Mutations in a minibinder against a bacterial polymerase beta nucleotidyltransferase domain-containing protein

Target sequence: MKFDKAVLFGSYVAGRPEEYSDIDIGLFMDRLDDNVDYLKLMSSLYHVAMEIDVLIEPHLFIREEDKSGFGEEIEKKGVVIEENR

Starting binder, 67 residues: SRRRRELKAKLKAAAAELREAAEEFVESGGPESPEADERLVRAAMRFLELLLEVVLEEMEEEEEEEQ

Modelled complex:
Amino acid sequence: MKFDKAVLFGSYVAGRPEEYSDIDIGLFMDRLDDNVDYLKLMSSLYHVAMEIDVLIEPHLFIREEDKSGFGEEIEKKGVVIEENR
Amino acid sequence: SRRRRELKAKLKAAAAELREAAEEFVESGGPESPEADERLVRAAMRFLELLLEVVLEEMEEEEEEEQ
Repeated sequence: MKFDKAVLFGSYVAGRPEEYSDIDIGLFMDRLDDNVDYLKLMSSLYHVAMEIDVLIEPHLFIREEDKSGFGEEIEKKGVVIEENR
Repeated sequence: SRRRRELKAKLKAAAAELREAAEEFVESGGPESPEADERLVRAAMRFLELLLEVVLEEMEEEEEEEQ
């Protein structure tokens, strides 16, 4: 699976510390191929991450499915950790 | 398997480093500390790379076990 951008977000890394806040990692792509099962992929990401550290949460954002604009806001405000061209 | 166990051990270490880097980032004033910012970005990249490797290994092993 290929994403084109990853950011860190959440209050802990945005410079507004609440003690023991979650560390949130957002993964971005424009669209998901029809042959990829989004729920299975997201469930696997979540379960592996929770097994390792309950305070680190992965999030998968599909830009074409972002009806609320929440993913767009996270992409603008997050700390960029990886960006593919 | 031994590969999966090794990857998960590395992933646990990367998670610990990511939390330490995040704590340093906050304690150093966040964006005002270029060294803490770089540490945070590196730790997050490594965690993500290992996370994706583990997820792929587990999904492949599940497919094999269905046979």

The site on this nucleotidyltransferase domain is largely hydrophobic. Target strands supply L8, I23, I25, L27, I56 and I81, beside a target helix carrying S44, L45, V48, E51 and I52. The binder lays two helices across it, the first running from target E51 toward Y12 and P17, the second from target L8 and I81 toward S44.

All structures and effects described here are computed, and none has been checked by experiment. Each trial mutates the incumbent, the best design so far. Residues belong to the binder unless identified as the target's.

Trial 1 combines M45R and E58F. M45 only grazes target I81, and E58 sits near the like charge of target E51. Predicted binding is essentially unchanged, and the starting design stays. R45 hydrogen bonds to the backbone of target I81, while F58 just reaches target S44. The contacts do not explain why adding a bond and removing a repulsion bring no gain.

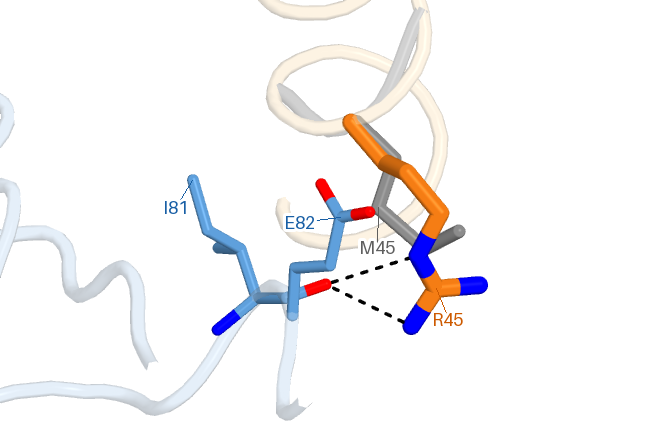
M45R beside target I81 and E82, with the old side chain gray, the new one orange and target residues blue. In every panel, a dashed line is a polar contact in that particular model; the description keeps to bonds found in a majority of the models.

Trial 2 makes L40I and M59L. L40 rests on target L8, and M59 brushes target K40, L41 and S44. The predicted effect is neutral, so neither is kept. I40 retains its partner and L59 leans on target K40, which also gains a salt bridge from E66, but A44 loses target L8. These conservative swaps seem to trade comparable contacts.

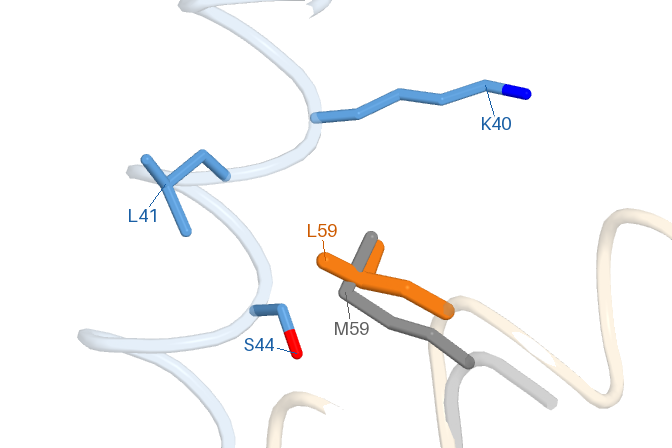
M59L with target K40, L41 and S44.

Trial 3 introduces L11I, A15L and L51W. L11 lies against target I52, A15 lightly meets target I52, D53 and I56, and L51 sits on target L45 and V48. The set is predicted to impair binding and is dropped. I11 keeps its contact, L15 meets target D53, and W51 extends to target I25, L27 and P58. However, L18 loses target I23 and I56, and R19 loses target L55. The added bulk may push the first helix out of place.

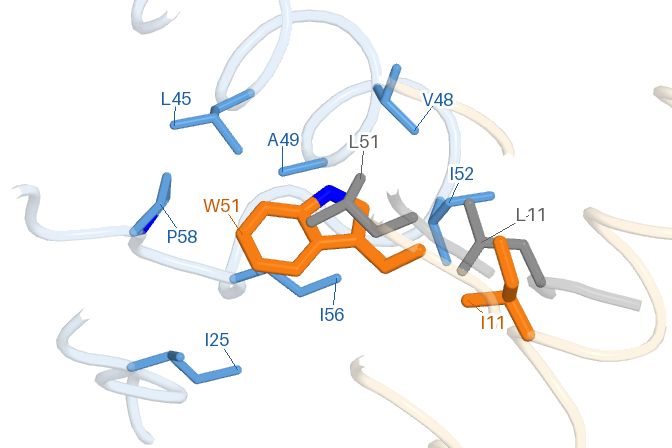
L51W and L11I among target I25, L45, V48, I52 and P58.

Trial 4 pairs L40V with F47V. L40 contacts target L8, and F47 covers target I25 and I56. Predicted binding is reduced, and the incumbent stands. Both valines scarcely reach the target, and L18 and V26 also lose contacts. The shorter side chains probably leave the hydrophobic strands poorly covered.

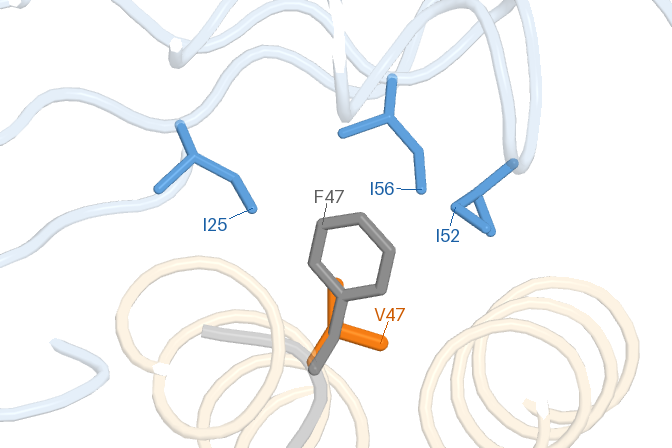
F47V facing target I25, I52 and I56.

Trial 5 tries V26A and L51Y. V26 touches target Y12 and P17, while L51 lies on target L45 and V48. The modelled interface improves, and this becomes the incumbent. Y51 keeps the leucine's partners, adds target A49 and hydrogen bonds to the backbone of target L45. A26 retains target P17, and R19 gains target I23 and a hydrogen bond to target Y12, although some packing is lost elsewhere. Tyrosine plausibly suits a greasy patch with an accessible backbone group, but either mutation could be responsible.

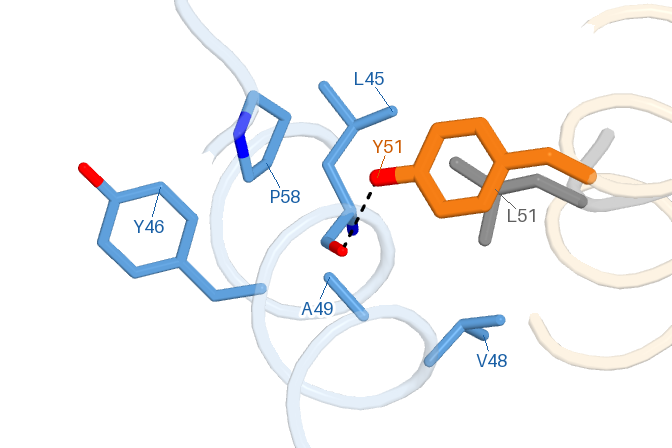
L51Y with target L45, Y46, V48, A49 and P58.

Trial 6 brings K8I, A22R and V55L. K8 lies along target E51 and I52, forming a salt bridge with the former. A22 touches target Y12, and V55 sits on target S44, L45 and V48. The predicted effect is strongly negative, and all are discarded. I8 cannot keep the salt bridge, and binder L55 exchanges target V48 for F3. R22 still meets target Y12, but R19 and E23 lose their contacts with that ring, and F25 leaves target V13. A long, charged residue at 22 may disturb this corner, though the other mutations could contribute.

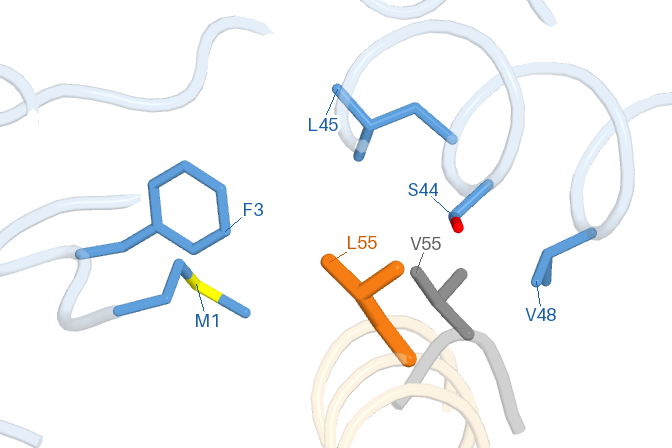
V55L near target M1, F3, S44, L45 and V48.

Trial 7 makes R19M, A44G and Y51H. R19 bonds to target Y12 and D53 and lies over target I23 and L55. A44 touches target L8 and I81, and Y51 engages target L45, V48 and A49. Predicted binding is about the same, leaving the incumbent in place. M19 replaces polar bonds with packing, G44 nearly loses contact, and H51 preserves the backbone hydrogen bond. New contacts from L40 to target V79 and from L48 to target L27 may offset the losses.

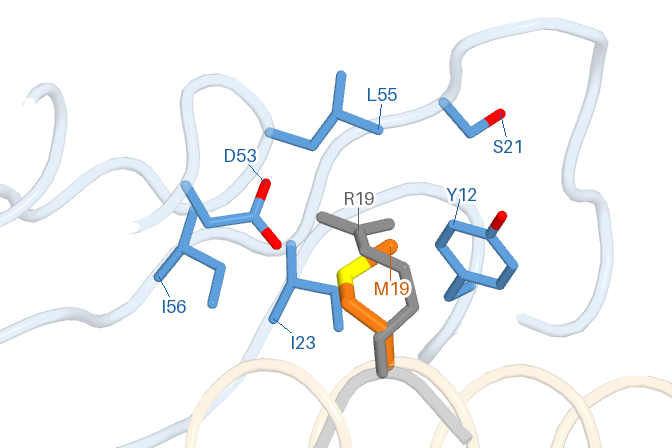
R19M among target Y12, S21, I23, D53 and L55.

Trial 8 combines A44G with M45R. A44 rests on target L8 and I81, and M45 also meets target I81. The pair is favored by the calculation and joins the incumbent. R45 hydrogen bonds to the backbone of target I81 and forms a salt bridge with target E82. G44 makes little contact, while L40 gains target V79. Glycine usually costs helix stability, but here it may let the helix settle closer. Both mutations appeared earlier in neutral sets, so they may depend on each other.

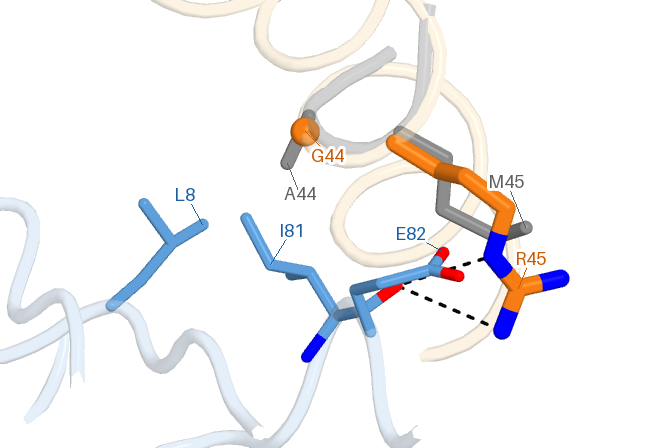
A44G and M45R opposite target L8, I81 and E82.

Trial 9 tests E23L and F25Y. E23 lies against target Y12, and F25 against target V13 and V79. The calculation shows no clear preference, and neither is adopted. Both replacements keep the same partners, although R19 loses its hydrogen bond to target Y12. The added hydroxyl at 25 apparently finds little to do.

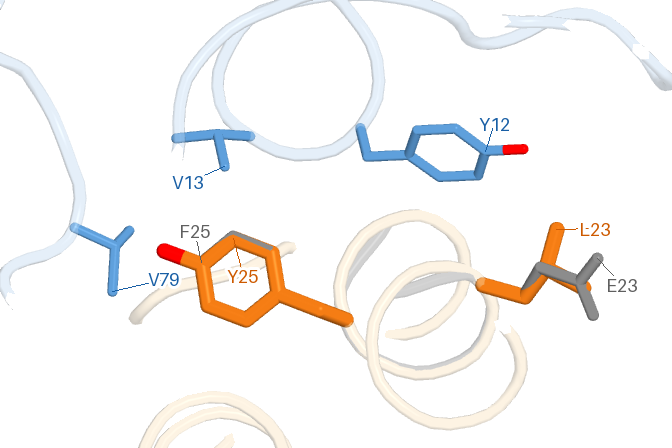
F25Y and E23L with target Y12, V13 and V79.

Trial 10 introduces K12N and M59I. K12 touches target I52, and M59 touches target L41 and S44. Predicted binding is unchanged, as is the incumbent. N12 hydrogen bonds to the backbone of target D53, and I59 keeps the methionine's partners. A15 and R19 gain target V54, but K8 loses packing and R19 loses its salt bridge, suggesting a rearrangement without net benefit.

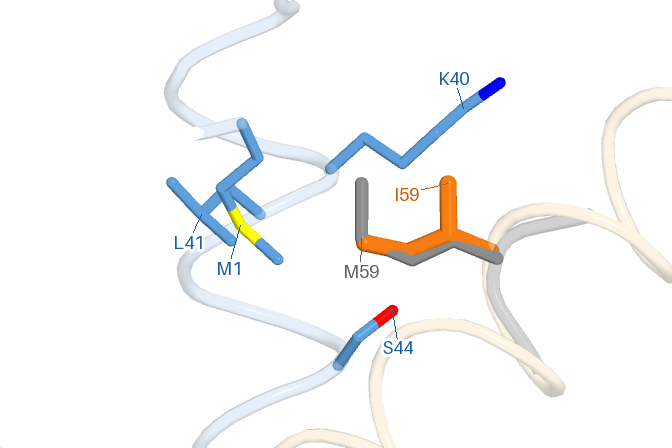
M59I beside target M1, K40, L41 and S44.

Trial 11 makes K8L, A22L and E27R. K8 engages target E51 and I52, A22 meets target Y12, and E27 has no lasting partner. The predicted effect is neutral, and the set is not kept. L22 adds target I23, while the leucine at 8 gives up the salt bridge and most of its contact. R27 stays clear of the target. A gain at 22 could be masked by a loss at 8.

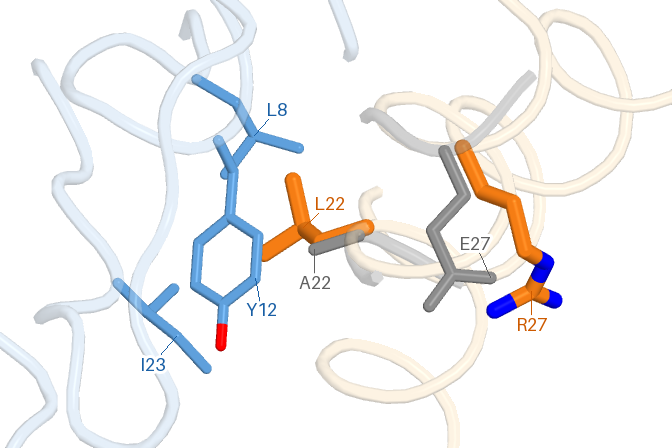
A22L and E27R, with target L8, Y12 and I23.

Trial 12 tries F47Y, L52F and L56I. F47 covers target I25 and I56, L52 meets target F3, and L56 meets target M1. The modelled interface holds level, so the incumbent remains. Each replacement keeps those partners, and F52 also reaches target M1 and L27. Losses elsewhere, including the R19 hydrogen bond to target Y12, may balance the extra packing.

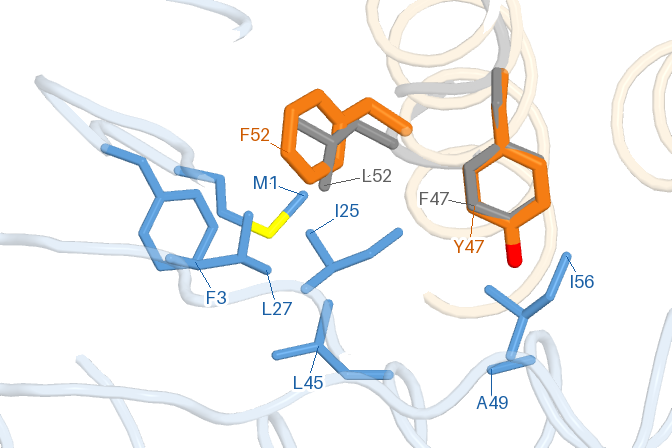
L52F and F47Y among target M1, F3, I25, L27 and I56.

Trial 13 combines K8N, K12Y and R19T. Both lysines lie on target I52, K8 pairs with target E51, and R19 pairs with target D53 while contacting target Y12, S21, I23 and L55. The set is disfavored by the calculation and dropped. The new residues at 8 and 12 only skim target I52, and T19 offers just a hydrogen bond to target D53. The long basic side chains probably help by both covering hydrophobic surface and reaching acidic groups.

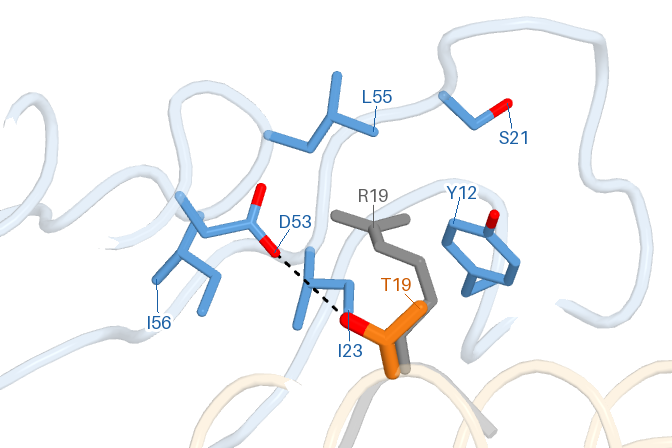
R19T with target Y12, S21, I23, D53 and L55.

Trial 14 pairs K8A with F25Y. K8 contacts target E51 and I52, and F25 sits on target V13 and V79. Predicted binding hardly moves, and neither is retained. Y25 keeps the ring's contacts, while A8 loses the salt bridge. E58 moves away from target E51 and hydrogen bonds to target H47, which may compensate. The K8 salt bridge thus appears dispensable.

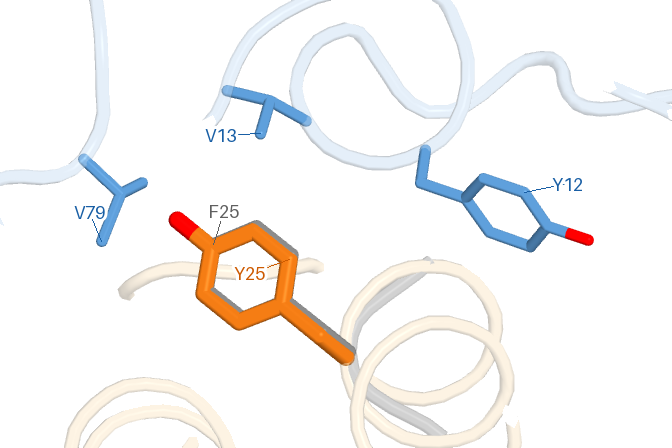
F25Y against target Y12, V13 and V79.

Trial 15 makes A15E and L40W. A15 lies just within reach of target I52, D53 and I56, and L40 rests on target L8 and V79. The modelled interface deteriorates sharply, and the pair is rejected. E15 puts a negative charge beside target D53. W40 reaches target Y12, while E23 and A26 lose that residue and F25 loses target V13. Charge repulsion and crowding by the indole are both plausible causes.

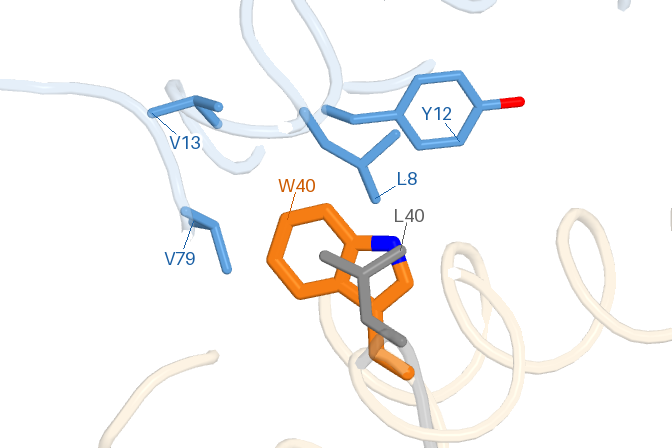
L40W with target L8, Y12, V13 and V79.

Trial 16 tests E62L and E66A near the binder's C terminus. E62 grazes target S44, and E66 forms a salt bridge with target K40. The predicted effect is negligible, and the incumbent stays. L62 lies against target K40, and A66 has no steady contact. E63 takes over the salt bridge, so the acidic tail seems to offer interchangeable partners.

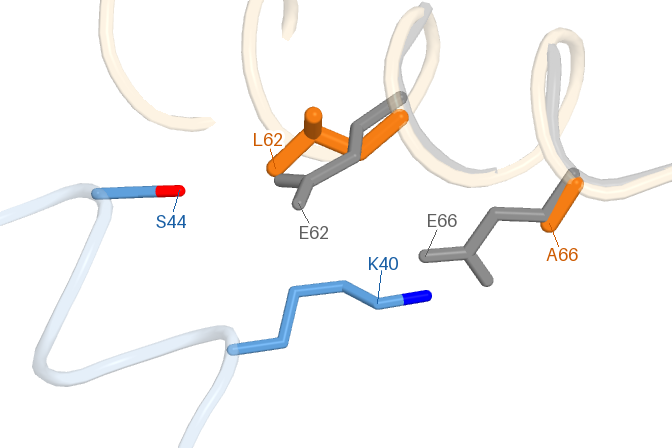
E62L and E66A near target K40 and S44.

Trial 17 introduces F25V and V55I. F25 covers target V13 and V79, and V55 contacts target L45 and V48. Predicted binding is reduced, so both are set aside. V25 no longer holds onto the target, whereas I55 keeps its partners and adds target S44. Loss of the ring is the likelier cause, though a cost from enlarging position 55 cannot be excluded.

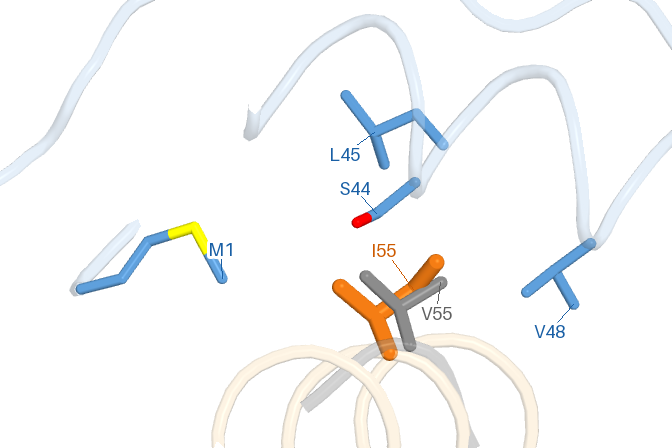
V55I beside target M1, S44, L45 and V48.

Trial 18 brings A15T, A22L and E58F. A15 lightly touches target I52, D53 and I56, A22 meets target Y12, and E58 sits near the like charge of target E51. The set is predicted to improve binding and becomes the incumbent. T15 fits against target D53 and I56, L22 spans target Y12 and I23, and F58 lies across target S44, H47 and V48. L18 and Y51 gain packing, while R19 loses some contacts. Fuller coverage and relief of repulsion probably combine. A22L and E58F each appeared in a neutral set before, but that does not isolate A15T as the cause.

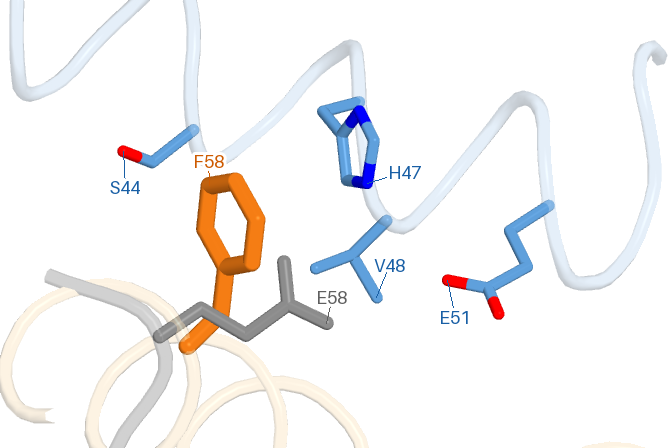
E58F with target S44, H47, V48 and E51.

Trial 19 makes R4Y and E27R, at positions with no persistent target contact. Predicted binding is unchanged, and neither is carried forward. Y4 hydrogen bonds to target E51, R27 remains unengaged, and Y51 loses target A49. A bond at the edge of the site may be worth little in competition with water.

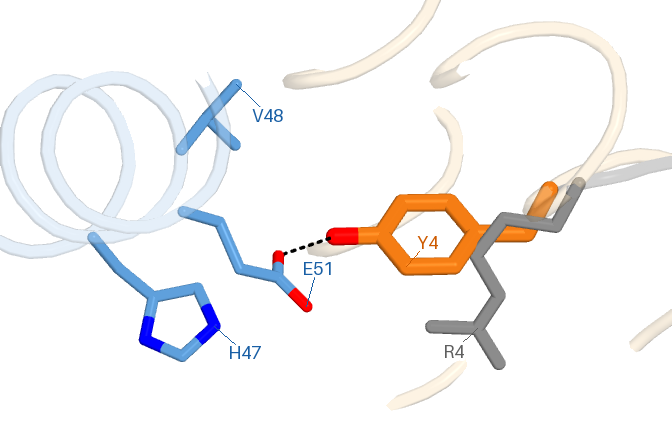
R4Y near target H47, V48 and E51.

The best design is that of trial 18, carrying A15T, A22L, V26A, A44G, M45R, L51Y and E58F. Its predicted binding is greatly improved over the start, and its interface is modelled with confidence.

Final binder: SRRRRELKAKLKAATAELREALEEFAESGGPESPEADERLVRAGRRFLELYLEVVLEFMEEEEEEEQ

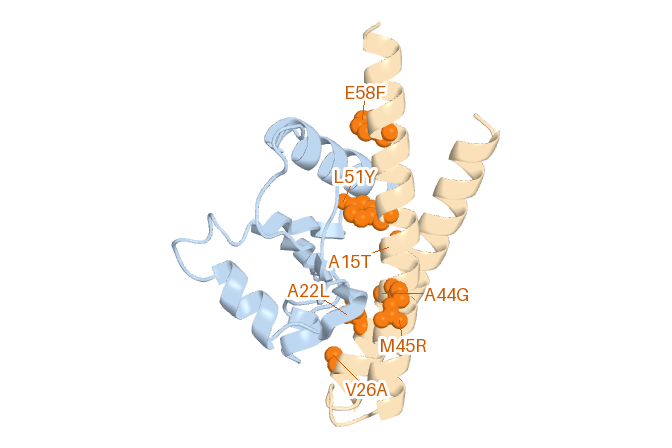
The final complex, with the target pale blue, the binder pale orange and side chains that differ from the start as orange spheres.

The predictions favor a closely fitted hydrophobic face. Over the target strands and the Y12 corner, that means leucines at binder positions 18, 22, 40 and 48 and aromatic rings at 25 and 47, where either phenylalanine or tyrosine is accommodated. Along the target helix, they favor a ring at 51 that can hydrogen bond to the backbone of target L45, with valine at 55 and phenylalanine at 58. Small residues fit at 15 and 26, and glycine at 44 is favored together with an arginine at 45 that reaches target I81 and E82. Long basic residues at 8 and 19 complement target E51 and D53, although each can be replaced in some combinations.

The calculations disfavor sets that shrink 25 or 47 to valine, put tryptophan at 40 or 51, place glutamate or leucine at 15 or arginine at 22, enlarge 55, or remove the basic residues at 8, 12 and 19 together. Because every trial changes several residues, these preferences are best supported in the combinations modelled here.